# Designing a minibinder for a Cytophagales lipocalin-family protein

The target is a lipocalin/cytosolic fatty-acid binding domain-containing protein from Cytophagales, possibly just one domain of it.

Target sequence: MTQSDSPLNLQALEGTWYIHFSDFPMWLKGDKQYPTFTYTIRRRKGVVGLKDEVRYLKNNKAKSINGFDVPVGAGHESFVWRGDGLLALLKSKWDIVYLDPAGTWAIIHFEKTLFTPEGYDVMARNGQLSEKVRQEIQEKLSELGLLSRMKAIAQK

Starting minibinder: MSEFEKRKRRIKRLLRELRRAIDRDTSDGGFSEEVQFLMREILRAFRTLDGDDERQHFLDLLLEAA

Predicted complex (target, then binder):
Amino acid sequence: MTQSDSPLNLQALEGTWYIHFSDFPMWLKGDKQYPTFTYTIRRRKGVVGLKDEVRYLKNNKAKSINGFDVPVGAGHESFVWRGDGLLALLKSKWDIVYLDPAGTWAIIHFEKTLFTPEGYDVMARNGQLSEKVRQEIQEKLSELGLLSRMKAIAQK
Amino acid sequence: MSEFEKRKRRIKRLLRELRRAIDRDTSDGGFSEEVQFLMREILRAFRTLDGDDERQHFLDLLLEAA
Repeated sequence: MTQSDSPLNLQALEGTWYIHFSDFPMWLKGDKQYPTFTYTIRRRKGVVGLKDEVRYLKNNKAKSINGFDVPVGAGHESFVWRGDGLLALLKSKWDIVYLDPAGTWAIIHFEKTLFTPEGYDVMARNGQLSEKVRQEIQEKLSELGLLSRMKAIAQK
Repeated sequence: MSEFEKRKRRIKRLLRELRRAIDRDTSDGGFSEEVQFLMREILRAFRTLDGDDERQHFLDLLLEAA
């Protein structure tokens, strides 16, 4: 449990996560609603990583941001993301800051890019947070000194 | 027309050219010289952006074009 190879860490991320807190302007601006991240384990050009689909609504229309996450480092909790197609202009480095013991919510950190500041997202498997889980998230954010900078993101 | 609006129009035009170039790129595992040239030109234009508001605006522009 304390040490694993890349495929074990990737399996912990696979599936859909709902973004419940963020400090990124793109989510806080309010024109991109109900964001989710969906990860699927795939091999691309000989590298096992995560096919990465960000989905949201804008003007009541479904939109997506597609790319691929290549794991880096021995712990495989860090990734380099690159977008598909036109989005290949974008590259981002991110890491898992915390994954709760049950594997149902996580805090991830993104390094500064040409277009975005560094920042954090809190994501969860459930589109609705129980009071208990919401309190656990807030306590962890406070422990990390992040509580004041994180804003709640609406989910359906 | 403001300098920001001029940059926005140029970037929009370059993004359309890049999309067409990507669509016709038959390179195996990489990008053609045409695609790479357009990507460098677009990134050069992005690096001239001033402040967080311009950067956020061009991120939105890129996401809409994709």

Every structure and outcome here is a prediction, with no experimental measurement behind it.

## Helix 3 and its surroundings

Q: What do the replacements I42V, R55E and L59M do to the starting binder, our first template? I42 rests on target L89, while R55 and L59 lie against target F115.

A: Predicted affinity is lower, so the template stays. V42 still reaches L89, but E55 forms a salt bridge with target K112 and M59 shifts to target L90. Their departure from F115 may cost more than the new charge pair returns.

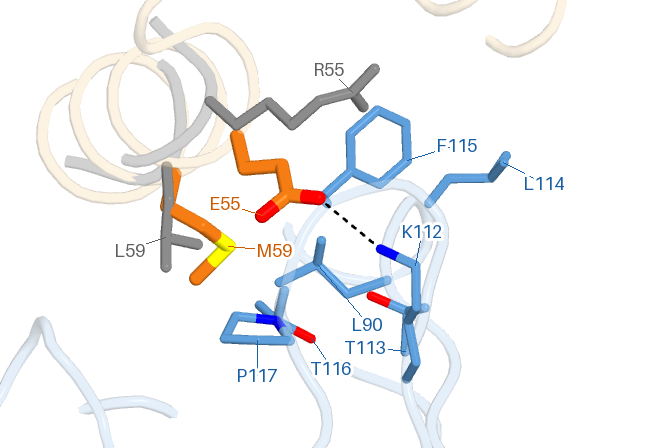
Binder L59M and R55E near target L90, K112 and F115, with old side chains gray, new ones orange and target residues blue. These views use one predicted model apiece and draw its polar contacts as dashes; the discussion ignores those that don't recur across predictions.

Q: What about R19L, R55P and L62K? Binder R19 touches target L86, R55 touches F115, and L62 nestles among L87, L89 and L90.

A: The calculation strongly disfavors this variant and cannot place it reliably on the target. Proline may disrupt helix 3, and lysine would bring a charge into a leucine cluster, but neither effect is isolated.

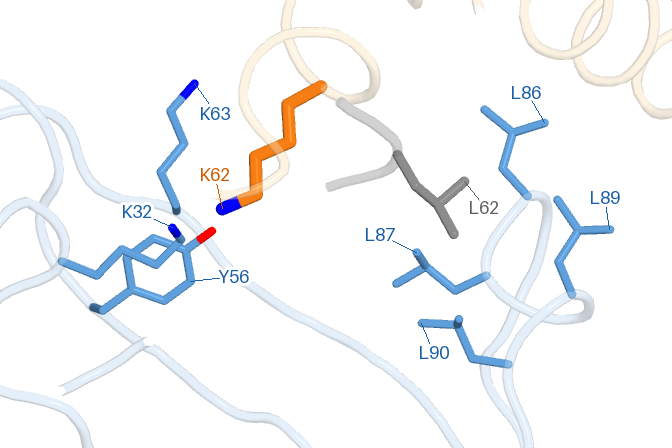
Binder L62K, overlaid on the template's pose, near target L87, L89 and L90.

Q: Do S2T and D52E matter? Neither original residue is in sustained contact with the target.

A: The score is essentially unchanged, and the template is kept. T2 stays clear, and the longer E52 only grazes target P25 and P117.

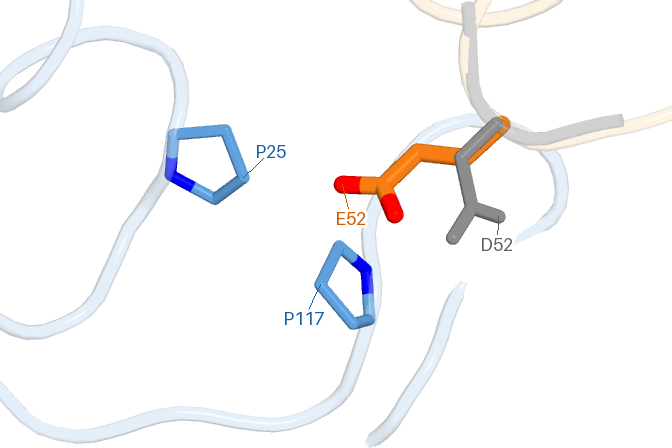
Binder D52E beside target P25 and P117.

Q: How do the aromatic replacements R55Y, L62F and L63F fare? The old side chains meet target F115, the L87/L89/L90 cluster and I65, respectively.

A: This variant is far inferior by the score, with no trustworthy bound arrangement. The rigid rings may crowd this face of helix 3, though any one of them could be responsible.

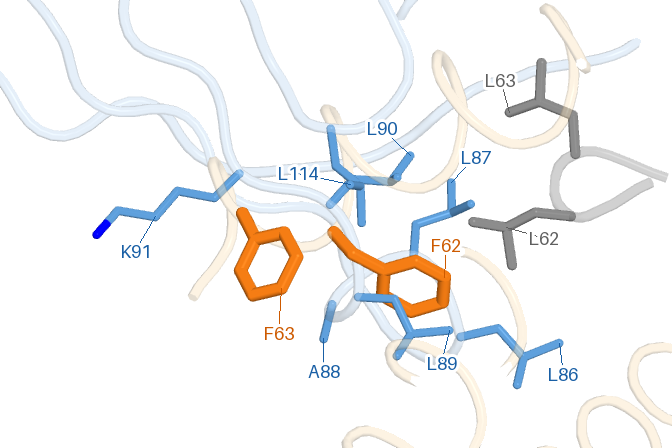
Binder L62F and L63F, overlaid on the template's pose, near target L86 through K91 and L114.

Q: And F31L with L63M? The binder's loop residue F31 leans on target A88, and L63 on target I65.

A: The pair is expected to hurt and is dropped. M63 keeps I65, but L31 leaves A88 and merely brushes target K45. Binder D60 also loses its salt bridges to target K29 and K32. Either loss could contribute.

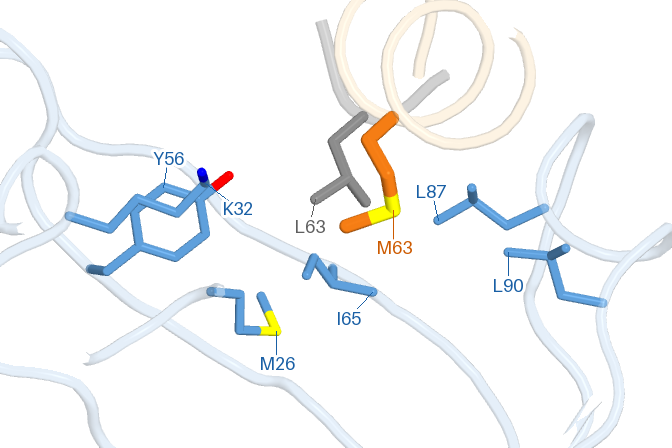
Binder L63M among target M26, K32, Y56, I65, L87 and L90.

## Around target G85 and L86

Q: What happens with I22L, L43E and A45V? Binder I22 covers target G85 and L86, L43 touches target L89, and A45 has no lasting contact.

A: The variant is predicted to strengthen binding and becomes the template. L22 stays on L86, E43 lies against target L114, and V45 remains off the interface. Binder Q56 gains target M26, while L59 eases away from F115. A small repositioning may be what helps, and no single replacement can claim the credit.

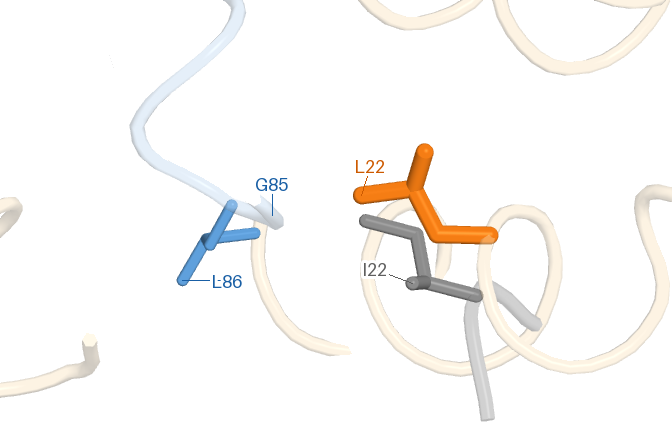
Binder I22L beside target G85 and L86.

Q: What follows from L22E and D52E? In this template, L22 sits on target L86 and D52 skims target P117.

A: Predicted affinity falls, and neither is kept. E22 contacts G85 and L86 and hydrogen-bonds to the L86 backbone, while E52 meets target P25 and P117. Binder F46 loses target L114, and Q56 loses target K29. Since D52E made little difference earlier, the likelier cost is stripping water from a charge beside a leucine.

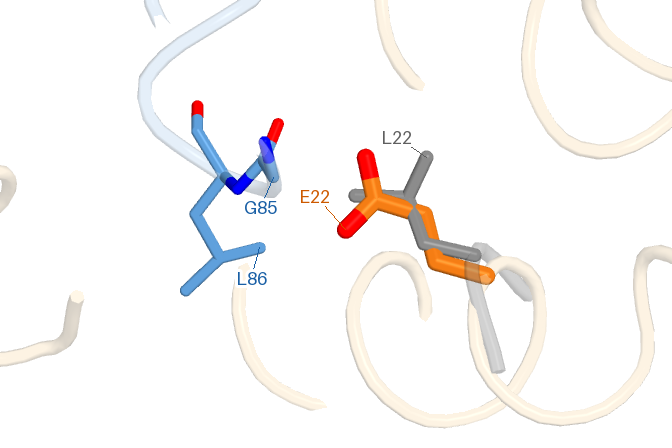
Binder L22E beside target G85 and L86.

Q: What if D52E is paired with D23A? Binder D23 has no regular partner on the target, and D52 lightly touches P117.

A: The calculation is indifferent, so the template stands. A23 stays clear, E52 again reaches target P25 and P117, and binder Q56 loses target M26. This supports L22E as the cause of the previous drop.

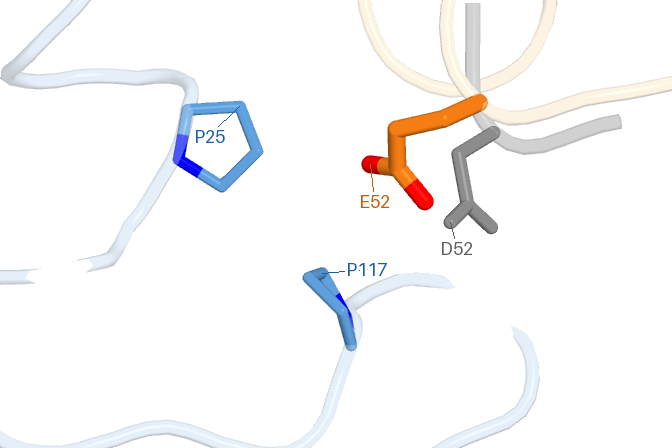
Binder D52E next to target P25 and P117.

## Helix 3 and the target's lysines

Q: What do F58L and E64D bring? Binder F58 does not engage the target, while E64 forms salt bridges with target K58 and K63.

A: This variant is superior by the score and takes over as the template. The shorter D64 keeps only K58, and L58 stays off the target. Binder L62 gains target F115 but loses L87, and binder L18 and L59 loosen from target L89 and L90, respectively. These contacts do not explain the gain. Position 58 might act through the binder's own packing.

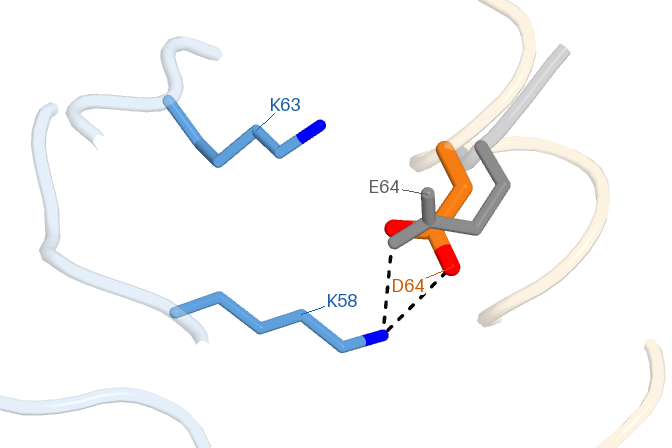
Binder E64D near target K58 and K63.

Q: How does D52E combine with L61I? Neither D52 nor L61 consistently touches the target here.

A: Predicted affinity holds level, and the template remains. E52 reaches target P117, I61 makes no contact, and binder Q56 loses target M26 and K29. Again, extra contact at position 52 brings no evident benefit.

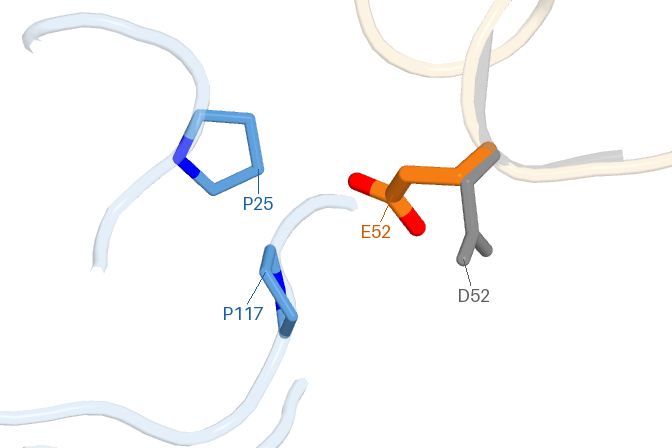
Binder D52E close to target P25 and P117.

Q: What about D60Y, L62F and A65L? Binder D60 pairs with target K29 and K32, close to the like-charged D31. L62 contacts target L89 and F115, and A65 brushes L86.

A: The set is predicted to weaken binding sharply and is discarded. Y60 lies on target M26 and K29 and hydrogen-bonds to the M26 backbone. F62 spreads over target L86, L87, L89 and L90, while L65 loses touch. However, the D60 salt bridges are gone, and binder R55 loses both target F115 and a hydrogen bond to the L114 backbone. The added nonpolar contact apparently cannot compensate.

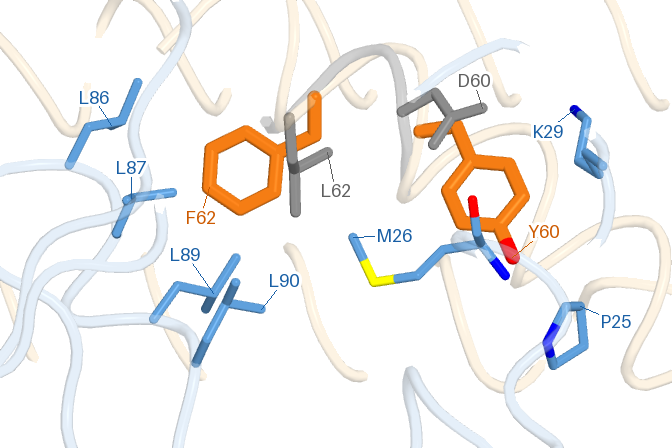
Binder L62F and D60Y near target M26, K29, L86, L87, L89 and L90.

## Along helices 1 and 2

Q: Do K12R, R13E and E33D change anything? None of the original side chains holds a contact with the target.

A: The score hardly moves, and nothing is carried forward. The new residues also stay off the target, which probably explains why even a charge reversal is tolerated.

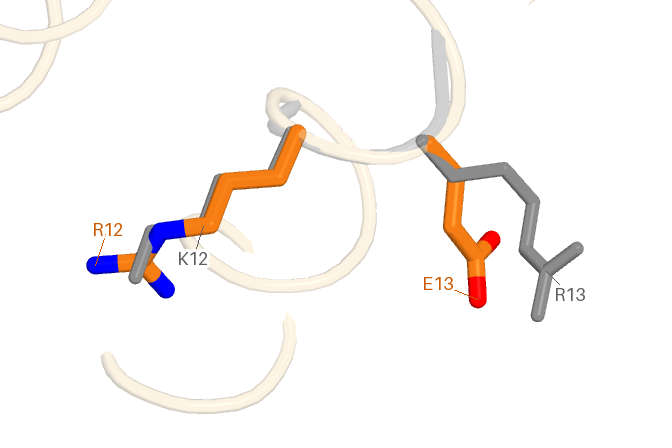
Binder K12R and R13E, with no target residue near enough to draw.

Q: And R13E with R19K? Binder R13 is off the interface, whereas R19 lies along target L86.

A: The variant ties with the template, which is retained. E13 stays clear, K19 keeps L86, and binder L15 now touches it too. Lysine's hydrocarbon stem can presumably do the same job as arginine's.

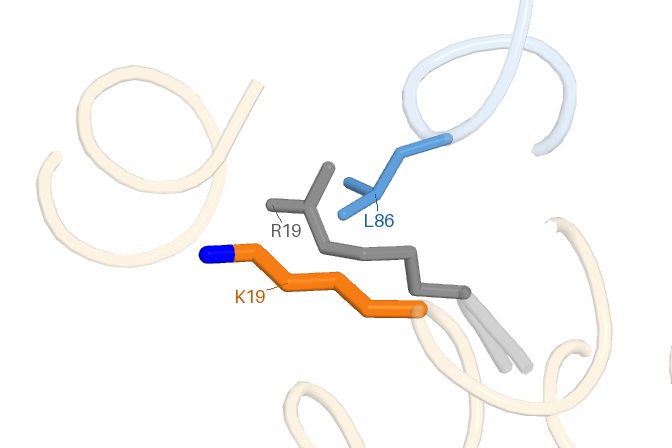
Binder R19K against target L86.

Q: What is the effect of E3A and T48S, at binder positions with no persistent target contact?

A: They are expected neither to help nor to hurt, and are not adopted. The smaller side chains likewise stay away from the target.

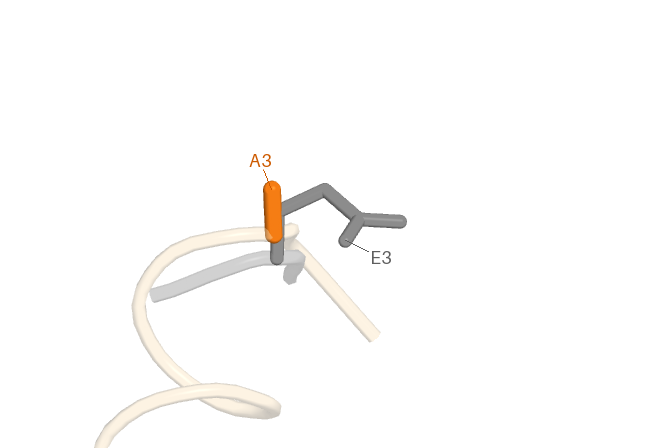
Binder E3A, with no target residue near enough to draw.

## The L114–T116 loop and the binder's ends

Q: How do R47I, L59N and A66L fare? Binder R47 touches target L114, L59 grazes L90, F115 and T116, and A66 rests on L87.

A: Predicted affinity is much lower, so the template stays. I47 and L66 keep their partners, and N59 still grazes F115 and T116. Binder Q56 loses target K29, and L63 loses target L87. Asparagine, polar and a poor helix former, may unsettle helix 3, though the other replacements could share the blame.

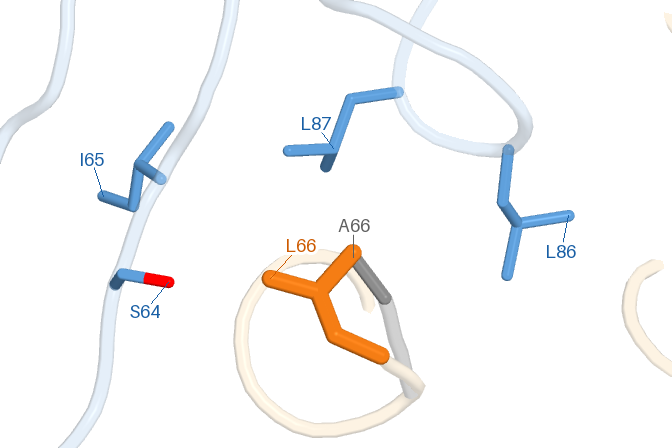
Binder A66L near target S64, I65, L86 and L87.

Q: What about L59A and D60A? Binder L59 lightly meets target L90, F115 and T116, and D60 forms salt bridges with K29 and K32.

A: The calculation heavily disfavors the pair. A59 only skims F115, and A60 has no partner. Binder Q56 loses target M26 and K29, and L63 loses target L87. The missing salt bridges are a plausible cause, but the smaller side chain at 59 may matter too.

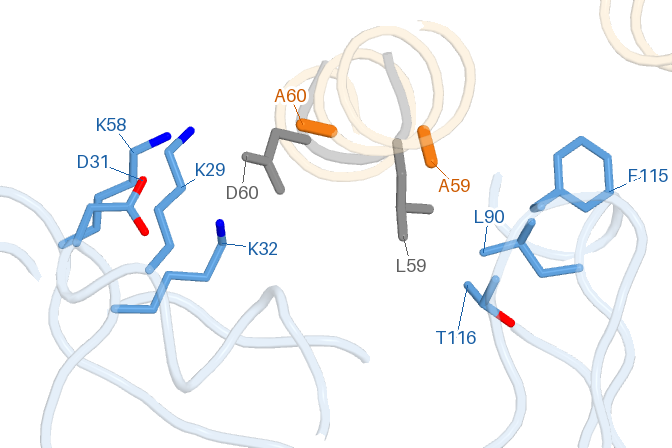
Binder D60A and L59A near target K29, D31, K32, L90 and F115.

Q: What do S2T and H57T do? Neither S2 nor H57 has a steady partner on the target.

A: Predicted affinity is about the same, and the template is kept. Neither threonine engages the target.

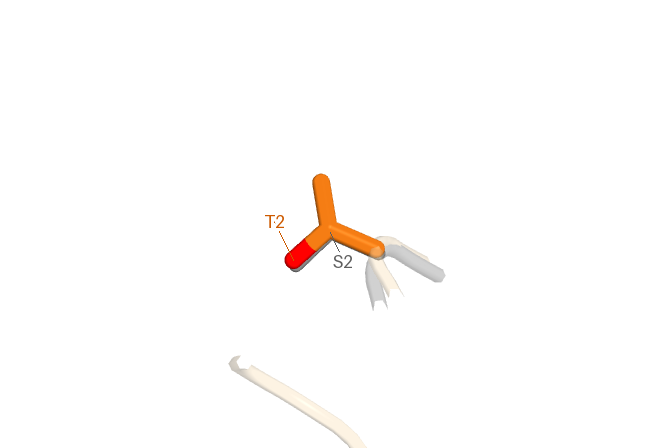
Binder S2T, with no target residue near enough to draw.

## What the target wants

The best design carries I22L, L43E, A45V, F58L and E64D. It is far superior to the start by the score, and its interface is modelled with confidence.

Best design: MSEFEKRKRRIKRLLRELRRALDRDTSDGGFSEEVQFLMREIERVFRTLDGDDERQHLLDLLLDAA

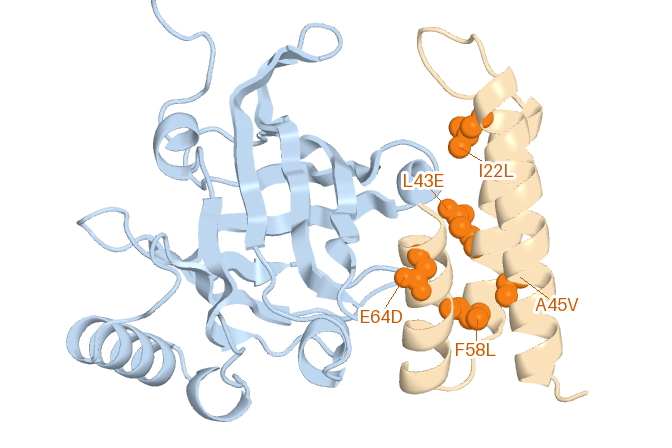
The whole complex, with the target pale blue, the binder pale orange and side chains that differ from the start as orange spheres.

The predictions favor nonpolar coverage of the target's L86–L89 stretch. Binder L18, L22 and the stem of arginine or lysine at 19 cover L86. F31, M39 and I42 cover A88 and L89, while L62, L63 and A66 extend the patch across target L87, L89, I65 and F115. At the target's L114–F115 loop, the favored arrangement has binder F46 flanked by the long side chains of E43, R47 and R55, with R55 hydrogen-bonding to the backbone.

The calculation also favors acidic residues facing the target's lysines: binder D60 for K29 and K32, and D64 for K58. Leucine appears worth keeping at binder position 59, despite its light contacts.

Glutamate at binder position 22 looks best avoided. So do a charge at 62, rings at 62 or 63, shrinking F31, and replacing R55, L59 or D60, although these warnings all come from combined replacements. Binder positions 2, 3, 12, 13, 23, 33, 48, 52, 57 and 61 accept the replacements tried with little predicted effect.